# Substitutions in a minibinder directed at a DUF306 domain-containing protein

The target was a DUF306 domain-containing protein from Alphaproteobacteria.

Target sequence: MQATRGSIQFLGRLSGAGELACDGEPMGHATFEIDGFRARTGEVVGSGEIRMTPAELDRAFGRTNLTLTTDEGRVLAVRFSGKRHNASENAAHADITGDLPAAKHWRR

Starting binder sequence: NEELLEFEEEINEGIPIEDLRALLAVLLRILRYNVENIPEEFDIDAVEERIEGMGKEELIMYLREIVRIYARQKNFRGLRRFLRRLFRIRR

This is the structural model for those sequences.
């Protein structure tokens, strides 16, 4: 049986804590849960939830060049997908735009 | 809206059921954070709770419904960006 490699594939979830920064400027400590998928192109893409204080999220929204440095030392490129939502929550959805583990490393 | 129809077509029976389930969980998360006035009849928590018991046909129905809910809203950026990366075939 052949895998459907030309379709999307869920790879798993990464979770943990780290520090969000923009061009080296600290934005705050964050916790995260990131779901990884292999896209139809074979690229690994991610979608995640990042938790920070609402004030920290407000400062980070709209910024480019955001990085999330995990406690394990992985540096992920991230971009918030929402615009200034008015939820009172301390969480927001973010696209993970770079430096995710290769597909083979998601299953531990 | 034409891009939206393309996304609906990409969500089809060709995707293995486990991957459809994971995708639905992700789209529900995006919906939760990007839509403040979710239709009252669409209960994110109830759908999330039932994902493991759904067959492919039901999973696809919900995935497409979420895409349509977004289409009725001005703020579509979060879902659009993720879906473009996931389904785009571009070299």
């Amino acid at each position: 049986m052949q895998a459907t490699r030309g379709s999307i594939q869920f790879l798993g979830r990464l979770s943990g804590a780290g520090e969000l920064a923009c061009d080296g400027e600290p934005m705050g400590h964050a916790t995260f849960e990131i779901d990884g998928f292999r896209a139809r192109t074979g690229e690994v893409v991610g979608s995640g939830e990042i938790r920070m204080t609402p004030a920290e999220l407000d400062r980070a929204f709209g910024r480019t060049n955001l990085t999330l440095t995990t406690d394990e030392g992985r540096v992920l490129a991230v971009r918030f997908s929402g615009k200034r939502h008015n939820a009172s929550e301390n969480a927001a959805h973010a696209d993970i735009t770079g430096d995710l583990p290769a597909a083979k490393h998601w299953r531990r | 809206n034409e891009e939206l129809l393309e996304f609906e077509e990409e969500i089809n029976e060709g995707i293995p059921i486990e991957d459809l389930r994971a995708l639905l969980a992700v789209l529900l998360r995006i919906l939760r954070y990007n839509v403040e006035n979710i239709p009252e009849e669409f209960d994110i928590d109830a759908v999330e709770e039932r994902i493991e018991g759904m067959g492919k046909e039901e999973l696809i129905m919900y995935l497409r419904e979420i895409v349509r809910i977004y289409a009725r809203q001005k703020n579509f950026r979060g879902l659009r960006r993720f879906l473009r990366r996931l389904f785009r075939i571009r070299r």

All structures and effects on binding described here were predicted by computation, and none was measured experimentally.

(1) The first variant changed binder isoleucine 17 to glutamate and leucine 86 to valine. It seemed from the prediction to bind less strongly than the starting design, which remained the best design so far. Position 17, in helix 2, made no lasting target contact in either form. In helix 5, Val86 kept the packing against target Ile8 and the backbone hydrogen bond with Arg40 but exchanged Phe37 for Val45, while binder Phe87 lost contact with target Arg40. The effects of the two substitutions could not be separated.

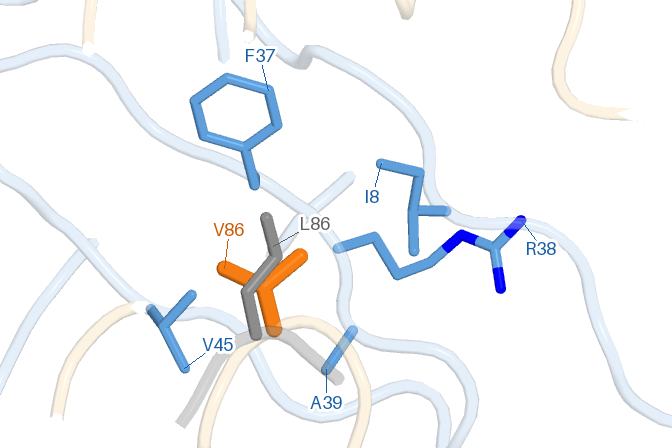
Binder leucine 86 to valine, with the old side chain in gray, the new one in orange and target residues, including Ile8, Phe37 and Val45, in blue. Only one of the repeated predictions is pictured each time, with dashes for its possible hydrogen bonds; the text goes by what most predictions agree on, which may be fewer bonds.

(2) Binder leucine 23 to arginine was combined with glutamate 36 to glutamine. This variant was predicted to bind far less avidly than the best design so far. Leu23, in helix 2, had rested against target Phe37, and the loop residue Glu36 had hydrogen-bonded to the backbone of target Asn86. The variant could not be placed reliably on the target, so its contacts were unknown. A charge beside an aromatic patch was a plausible cause, though not one tested alone.

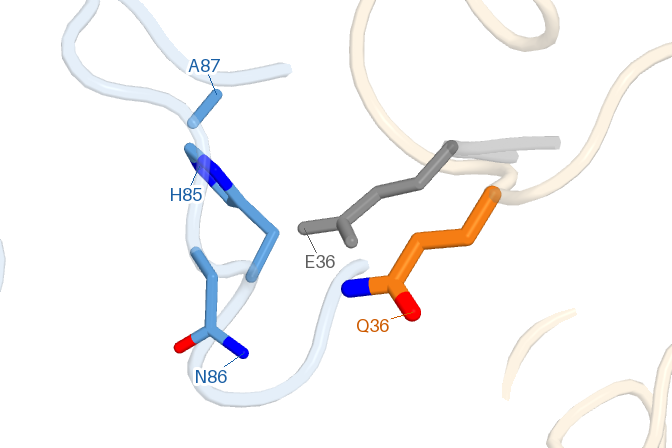
Binder glutamate 36 to glutamine near target His85, Asn86 and Ala87, with the variant laid onto the earlier design's pose.

(3) Binder glutamate 36 and arginine 88, both in loops, were each changed to tyrosine. Against the best design so far, the pair likely tied on predicted binding, and it was not kept. Tyr36 lay against target His85 instead of bonding to Asn86, and Tyr88 settled onto target Thr41, which the arginine had only grazed. The added packing may have offset the lost hydrogen bond.

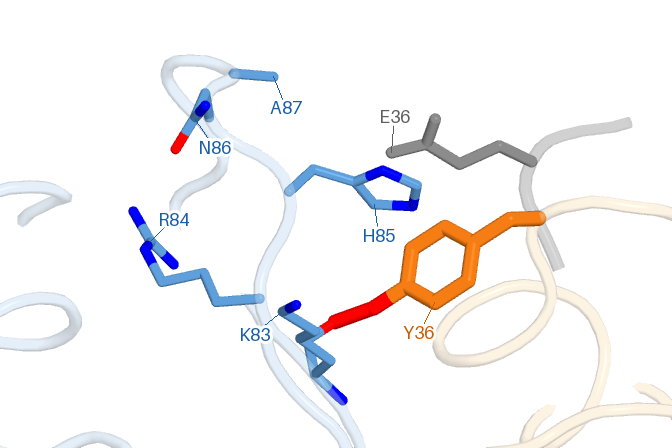
Binder glutamate 36 to tyrosine, with target residues Lys83 to Ala87.

(4) The next variant changed binder glutamate 36 to serine and leucine 86 to tyrosine. As modelled, it looked like a much worse binder than the best design so far. Ser36 made no lasting contact, and Tyr86 reached target Ile8, Phe37 and Val45 but lost the backbone hydrogen bond with Arg40. Binder Leu23 and Phe82 both came away from target Phe37, and binder Arg29 lost its salt bridge to target Glu33. The large ring may have crowded the hydrophobic patch, although the serine could also have contributed.

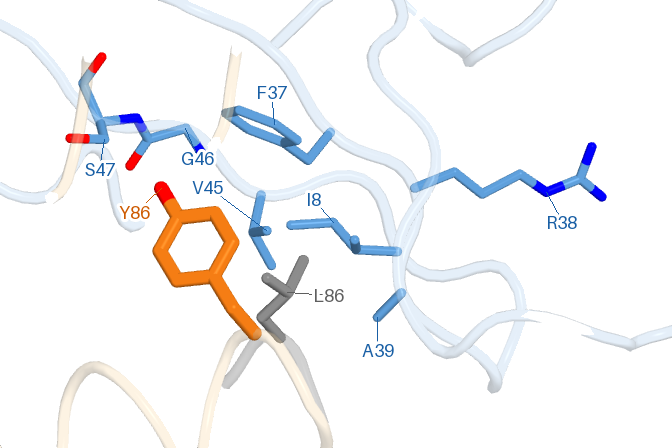
Binder leucine 86 to tyrosine, with target residues including Ile8, Phe37, Val45 and Ser47.

(5) Binder leucine 86 to glutamine was tested alone. In the model, the variant seemed to bind less strongly than the best design so far. Gln86 retained target Phe37 and the backbone bond with Arg40 but no longer met Ile8. Binder Leu23, Arg29 and Phe87 also lost contacts, while binder Glu36 gained a salt bridge with target Lys83. A polar amide probably suited this nonpolar surface less well than leucine.

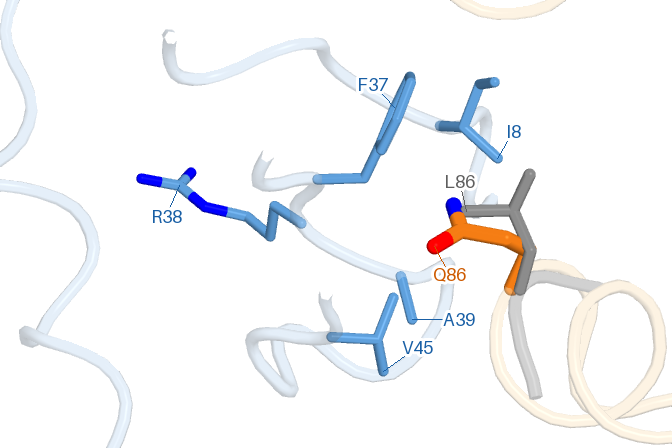
Binder leucine 86 to glutamine, with target residues including Ile8, Phe37 and Val45.

(6) Binder arginine 85 to lysine, in helix 5, gave a variant expected to bind about as well as the best design so far, and it was not adopted. Arg85 had formed a salt bridge with target Glu43, a hydrogen bond to the Ile96 backbone and a packing contact with Val45. Lys85 kept only the last, suggesting that the polar contacts added little net benefit.

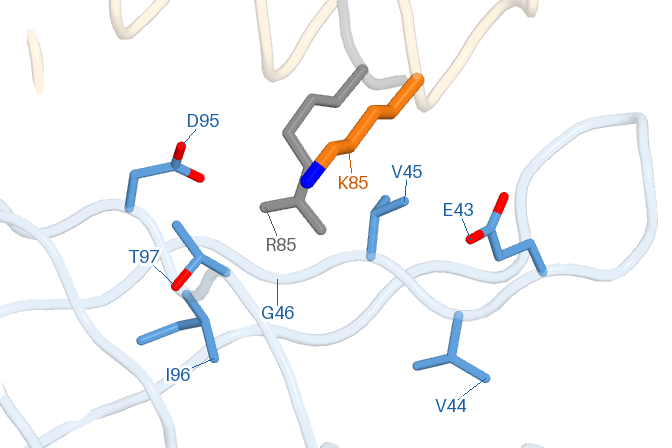
Binder arginine 85 to lysine, with target residues including Glu43, Val45 and Ile96.

(7) Binder valine 26 was changed to phenylalanine in helix 2. Against the best design so far, this substitution likely lost on computed binding. Phe26 kept valine's contacts with target Asp35 and Phe37 and added Ser47. However, binder Ala22, Arg29 and Phe87 lost their packing against target Phe37, Glu49 and Arg40, respectively. The larger side chain may have gained surface at the expense of the surrounding fit.

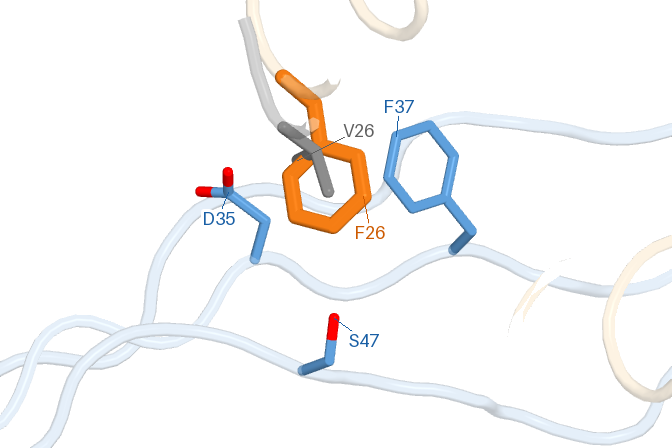
Binder valine 26 to phenylalanine, with target Asp35, Phe37 and Ser47.

(8) With binder leucine 86 changed to isoleucine, the modelled variant looked like neither a better nor a worse binder than the best design so far, and leucine was retained. Ile86 preserved the contacts with target Ile8, Phe37 and Arg40 and added Val45, and binder Asn34 gained a hydrogen bond to target Ser81. The site apparently accepted another aliphatic residue of the same size, but the extra contacts brought no evident advantage.

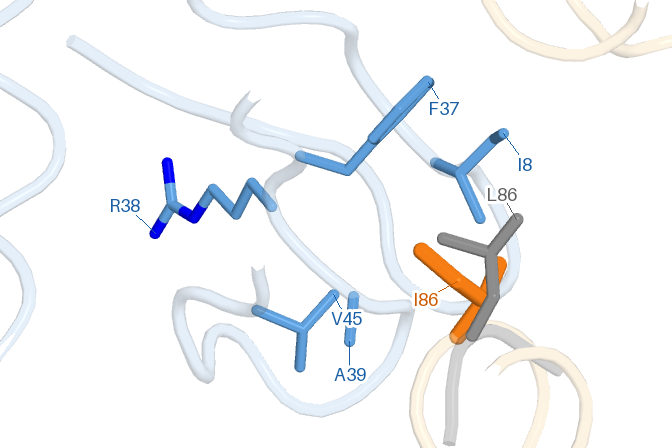
Binder leucine 86 to isoleucine, with target residues including Ile8, Phe37 and Val45.

(9) Binder isoleucine 15 to leucine was paired with aspartate 19 to asparagine. The variant seemed in the prediction to bind about as strongly as the best design so far and was not kept. Loop position 15 still touched target Ile8. In helix 2, Asn19 still lay against target Gln9 and bonded to the Phe10 backbone, and it added a bond to the Ile8 backbone. These interactions appeared not to require a negative charge.

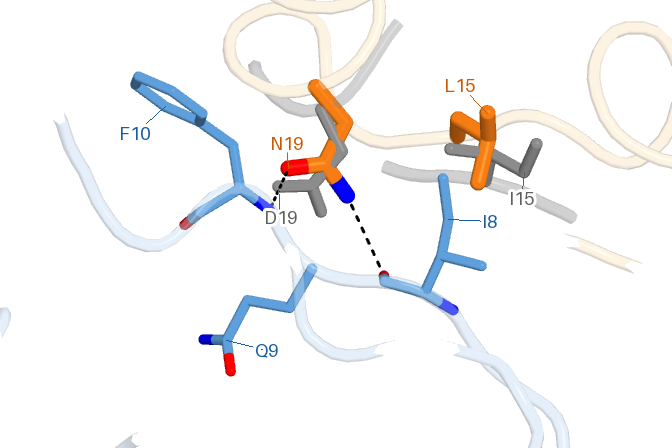
Binder isoleucine 15 to leucine and aspartate 19 to asparagine, with target Ile8, Gln9 and Phe10.

(10) Binder phenylalanine 82 to lysine, in helix 5, gave a variant expected to bind far less avidly than the best design so far. Phe82 had covered target Phe37 and Ser47. Lys82 instead touched target His93, hydrogen-bonded to Ser81 and formed a salt bridge with Asp95. Binder Leu86 lost its backbone bond with target Arg40, and binder Phe87 left target Ile8. The new polar contacts apparently could not replace the aromatic packing, which may also have held the end of the helix in place.

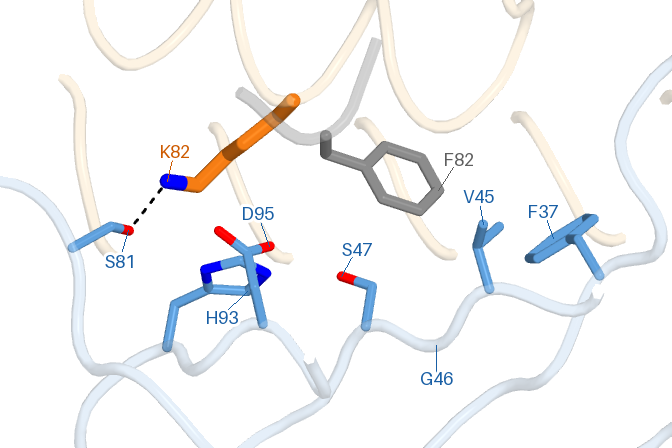
Binder phenylalanine 82 to lysine, with target residues including Phe37, Ser47, Ser81, His93 and Asp95.

(11) Binder tyrosine 33 to histidine was combined with arginine 88 to glycine. Against the best design so far, the pair likely lost on predicted binding by a wide margin. Tyr33, in helix 2, had hydrogen-bonded to target Glu49 and lain across Ala91, Ala92 and His93. His33 met target Arg13 instead, and Gly88 only brushed target Arg40 and Thr41. The whole binder shifted, and its Asp19 replaced Glu10 as the salt-bridge partner of target Arg40. Loss of the extensively packed tyrosine was the likelier cause, though it was not isolated.

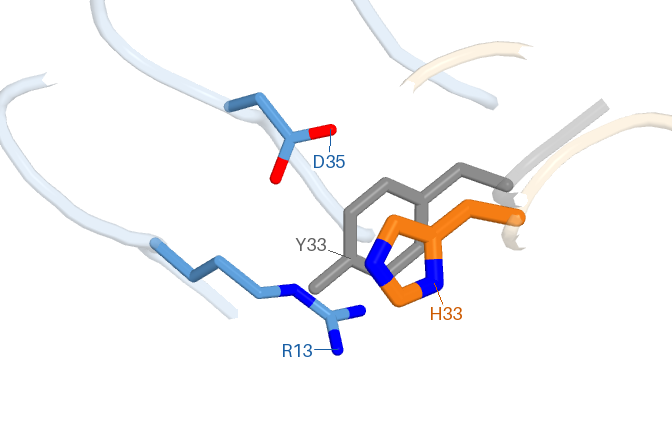
Binder tyrosine 33 to histidine near target Arg13 and Asp35, with the old binder laid onto the new pose.

(12) Binder leucine 23 was changed to methionine. In the model, this variant looked like a worse binder than the best design so far. Leu23 had touched target Phe37, whereas Met23 found no stable partner. The binder again shifted, with its Glu10, Ile15 and Asp19 losing their contacts to target Arg40, Ile8 and Gln9, respectively. Leucine's branched shape, beyond its hydrophobicity, may have helped to seat helix 2.

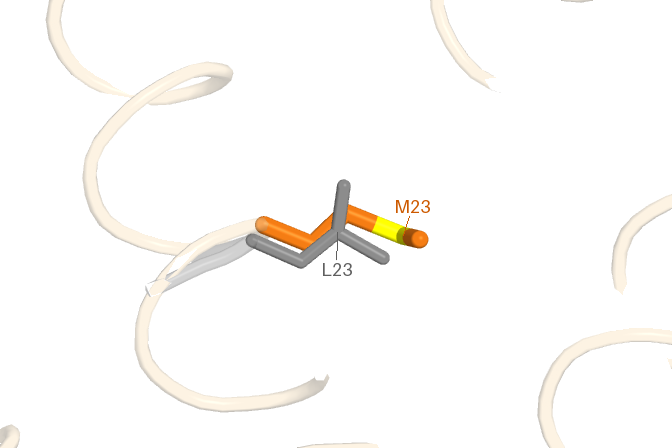
Binder leucine 23 to methionine, with the old binder laid onto the new pose and no target residue close enough to be drawn.

(13) Binder leucine 86 to valine was paired with arginine 88 to glycine. The variant seemed from the prediction to bind more strongly than the best design so far, and both substitutions were carried forward. Val86 kept target Ile8 and the backbone bond with Arg40 but gave up Phe37, and Gly88, like the arginine, only grazed target Thr41. Elsewhere, binder Asn34 gained hydrogen bonds to target Ser81 and His85. The local contacts did not explain the gain. Each substitution had appeared in a poorer variant, which cast suspicion on their earlier partners, Glu17 and His33, but neither could be credited alone.

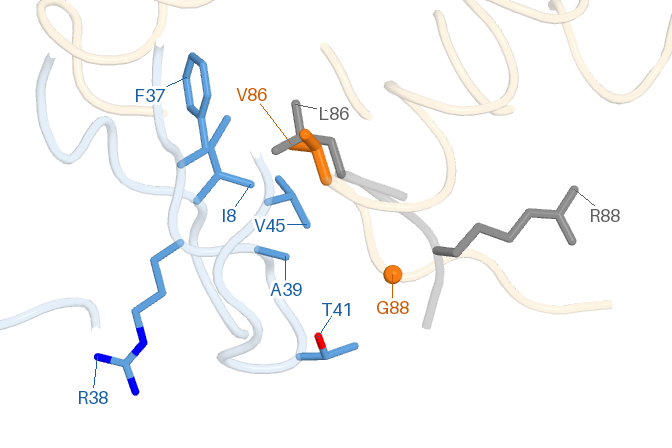
Binder leucine 86 to valine and arginine 88 to glycine, with target residues including Ile8, Phe37, Thr41 and Val45.

(14) Binder glutamate 10 was then changed to aspartate in helix 1. The variant was predicted to bind more avidly than the best design so far and took its place. Asp10 kept the salt bridge with target Arg40 using a side chain one methylene shorter. Binder Val26 and Arg29 gained contacts with target Ser47, and binder Arg81 packed against target Asp95, while binder Tyr33 and Asn34 released target His93 and Ser81, respectively. The shorter link may have let the binder settle more favorably on the target's strands.

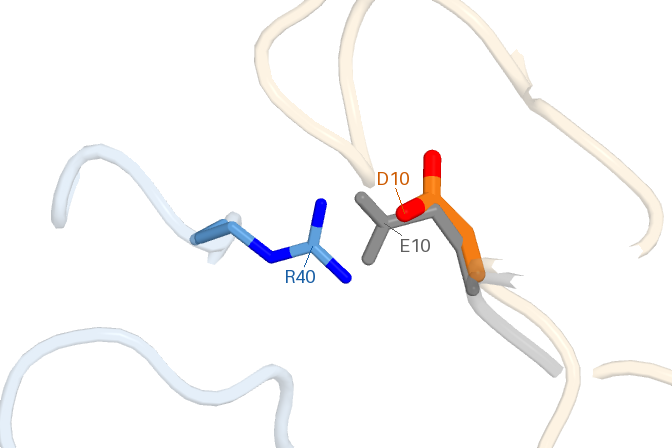
Binder glutamate 10 to aspartate, with target Arg40.

(15) Binder alanine 25 was changed to leucine in helix 2. Against the best design so far, the substitution likely lost on modelled binding. Neither residue touched the target consistently, so any effect was probably indirect. Binder Val26 and Arg29 lost their contacts with target Ser47, and binder Phe82 left target Gly46, although the contacts with target His93 and Ser81 returned.

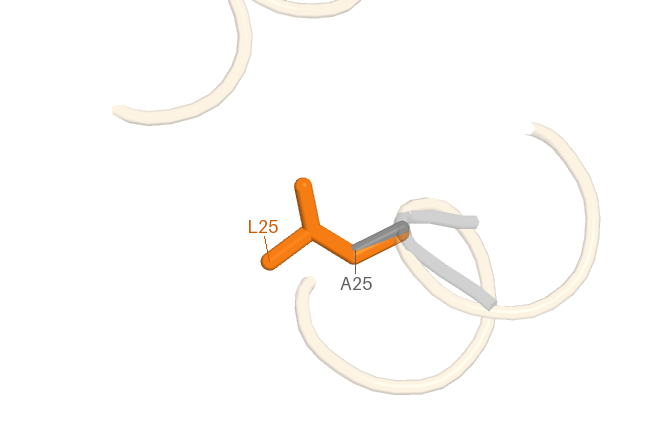
Binder alanine 25 to leucine, with no target residue close enough to be drawn.

(16) With binder asparagine 75 changed to aspartate, the variant looked in the prediction like a far worse binder than the best design so far. This loop residue had skimmed target Gly82 and Lys83, and Asp75 skimmed only Lys83, forming no salt bridge. Binder Arg29, Arg81 and Phe82 lost contacts with target Ser47, Arg79 and Gly46, respectively. The new charge may have disturbed the loop before helix 5, but its slight contacts did not explain so large an effect.

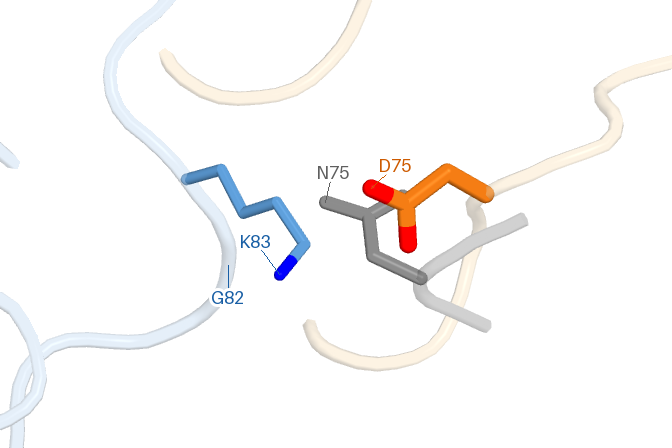
Binder asparagine 75 to aspartate, with target Gly82 and Lys83.

(17) Binder glycine 14 to aspartate gave a variant that seemed, as modelled, to bind less strongly than the best design so far. This loop position made no lasting target contact before or after. Binder Val26 and Arg29 again came away from target Ser47, and binder Phe82 from target Gly46. Glycine may have allowed a loop conformation less accessible to aspartate.

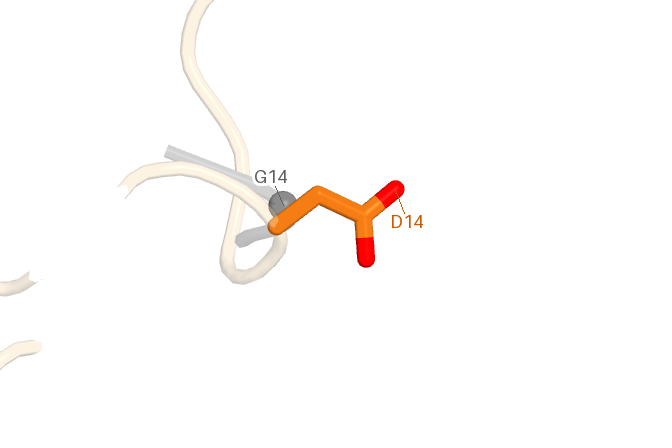
Binder glycine 14 to aspartate, with no target residue near enough to be shown.

The best design overall was variant 14, which was predicted to bind better than the starting design and had a confidently modelled interface. It carried glutamate 10 to aspartate, leucine 86 to valine and arginine 88 to glycine.

Final binder sequence: NEELLEFEEDINEGIPIEDLRALLAVLLRILRYNVENIPEEFDIDAVEERIEGMGKEELIMYLREIVRIYARQKNFRGLRRFLRRVFGIRR

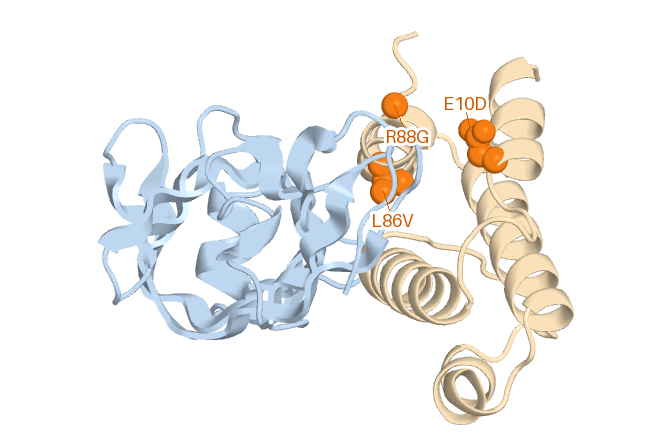
The final complex, with the target in pale blue, the binder in pale orange and the side chains that differ from the start as orange spheres.

The predictions favored a binder that covered target Ile8, Phe37 and Val45 with closely fitting nonpolar side chains, mainly from helices 2 and 5. On the binder, this meant an aromatic Phe82, a compact Val26, leucine at 23 and an aliphatic residue at 86 that kept the backbone bond with target Arg40, with valine faring best when paired with Gly88. Around this patch, they favored binder Tyr33 against target Glu49, a short acidic side chain at binder position 10 for target Arg40, and binder Arg29 reaching target Asp35 and Ser47. Binder positions 15, 19 and 85 tolerated conservative changes. The predictions disfavored polar or charged residues at binder positions 82 and 86, added bulk at 25 and 26, and aspartate in place of the loop residues Gly14 and Asn75, even though those two made little or no contact with the target.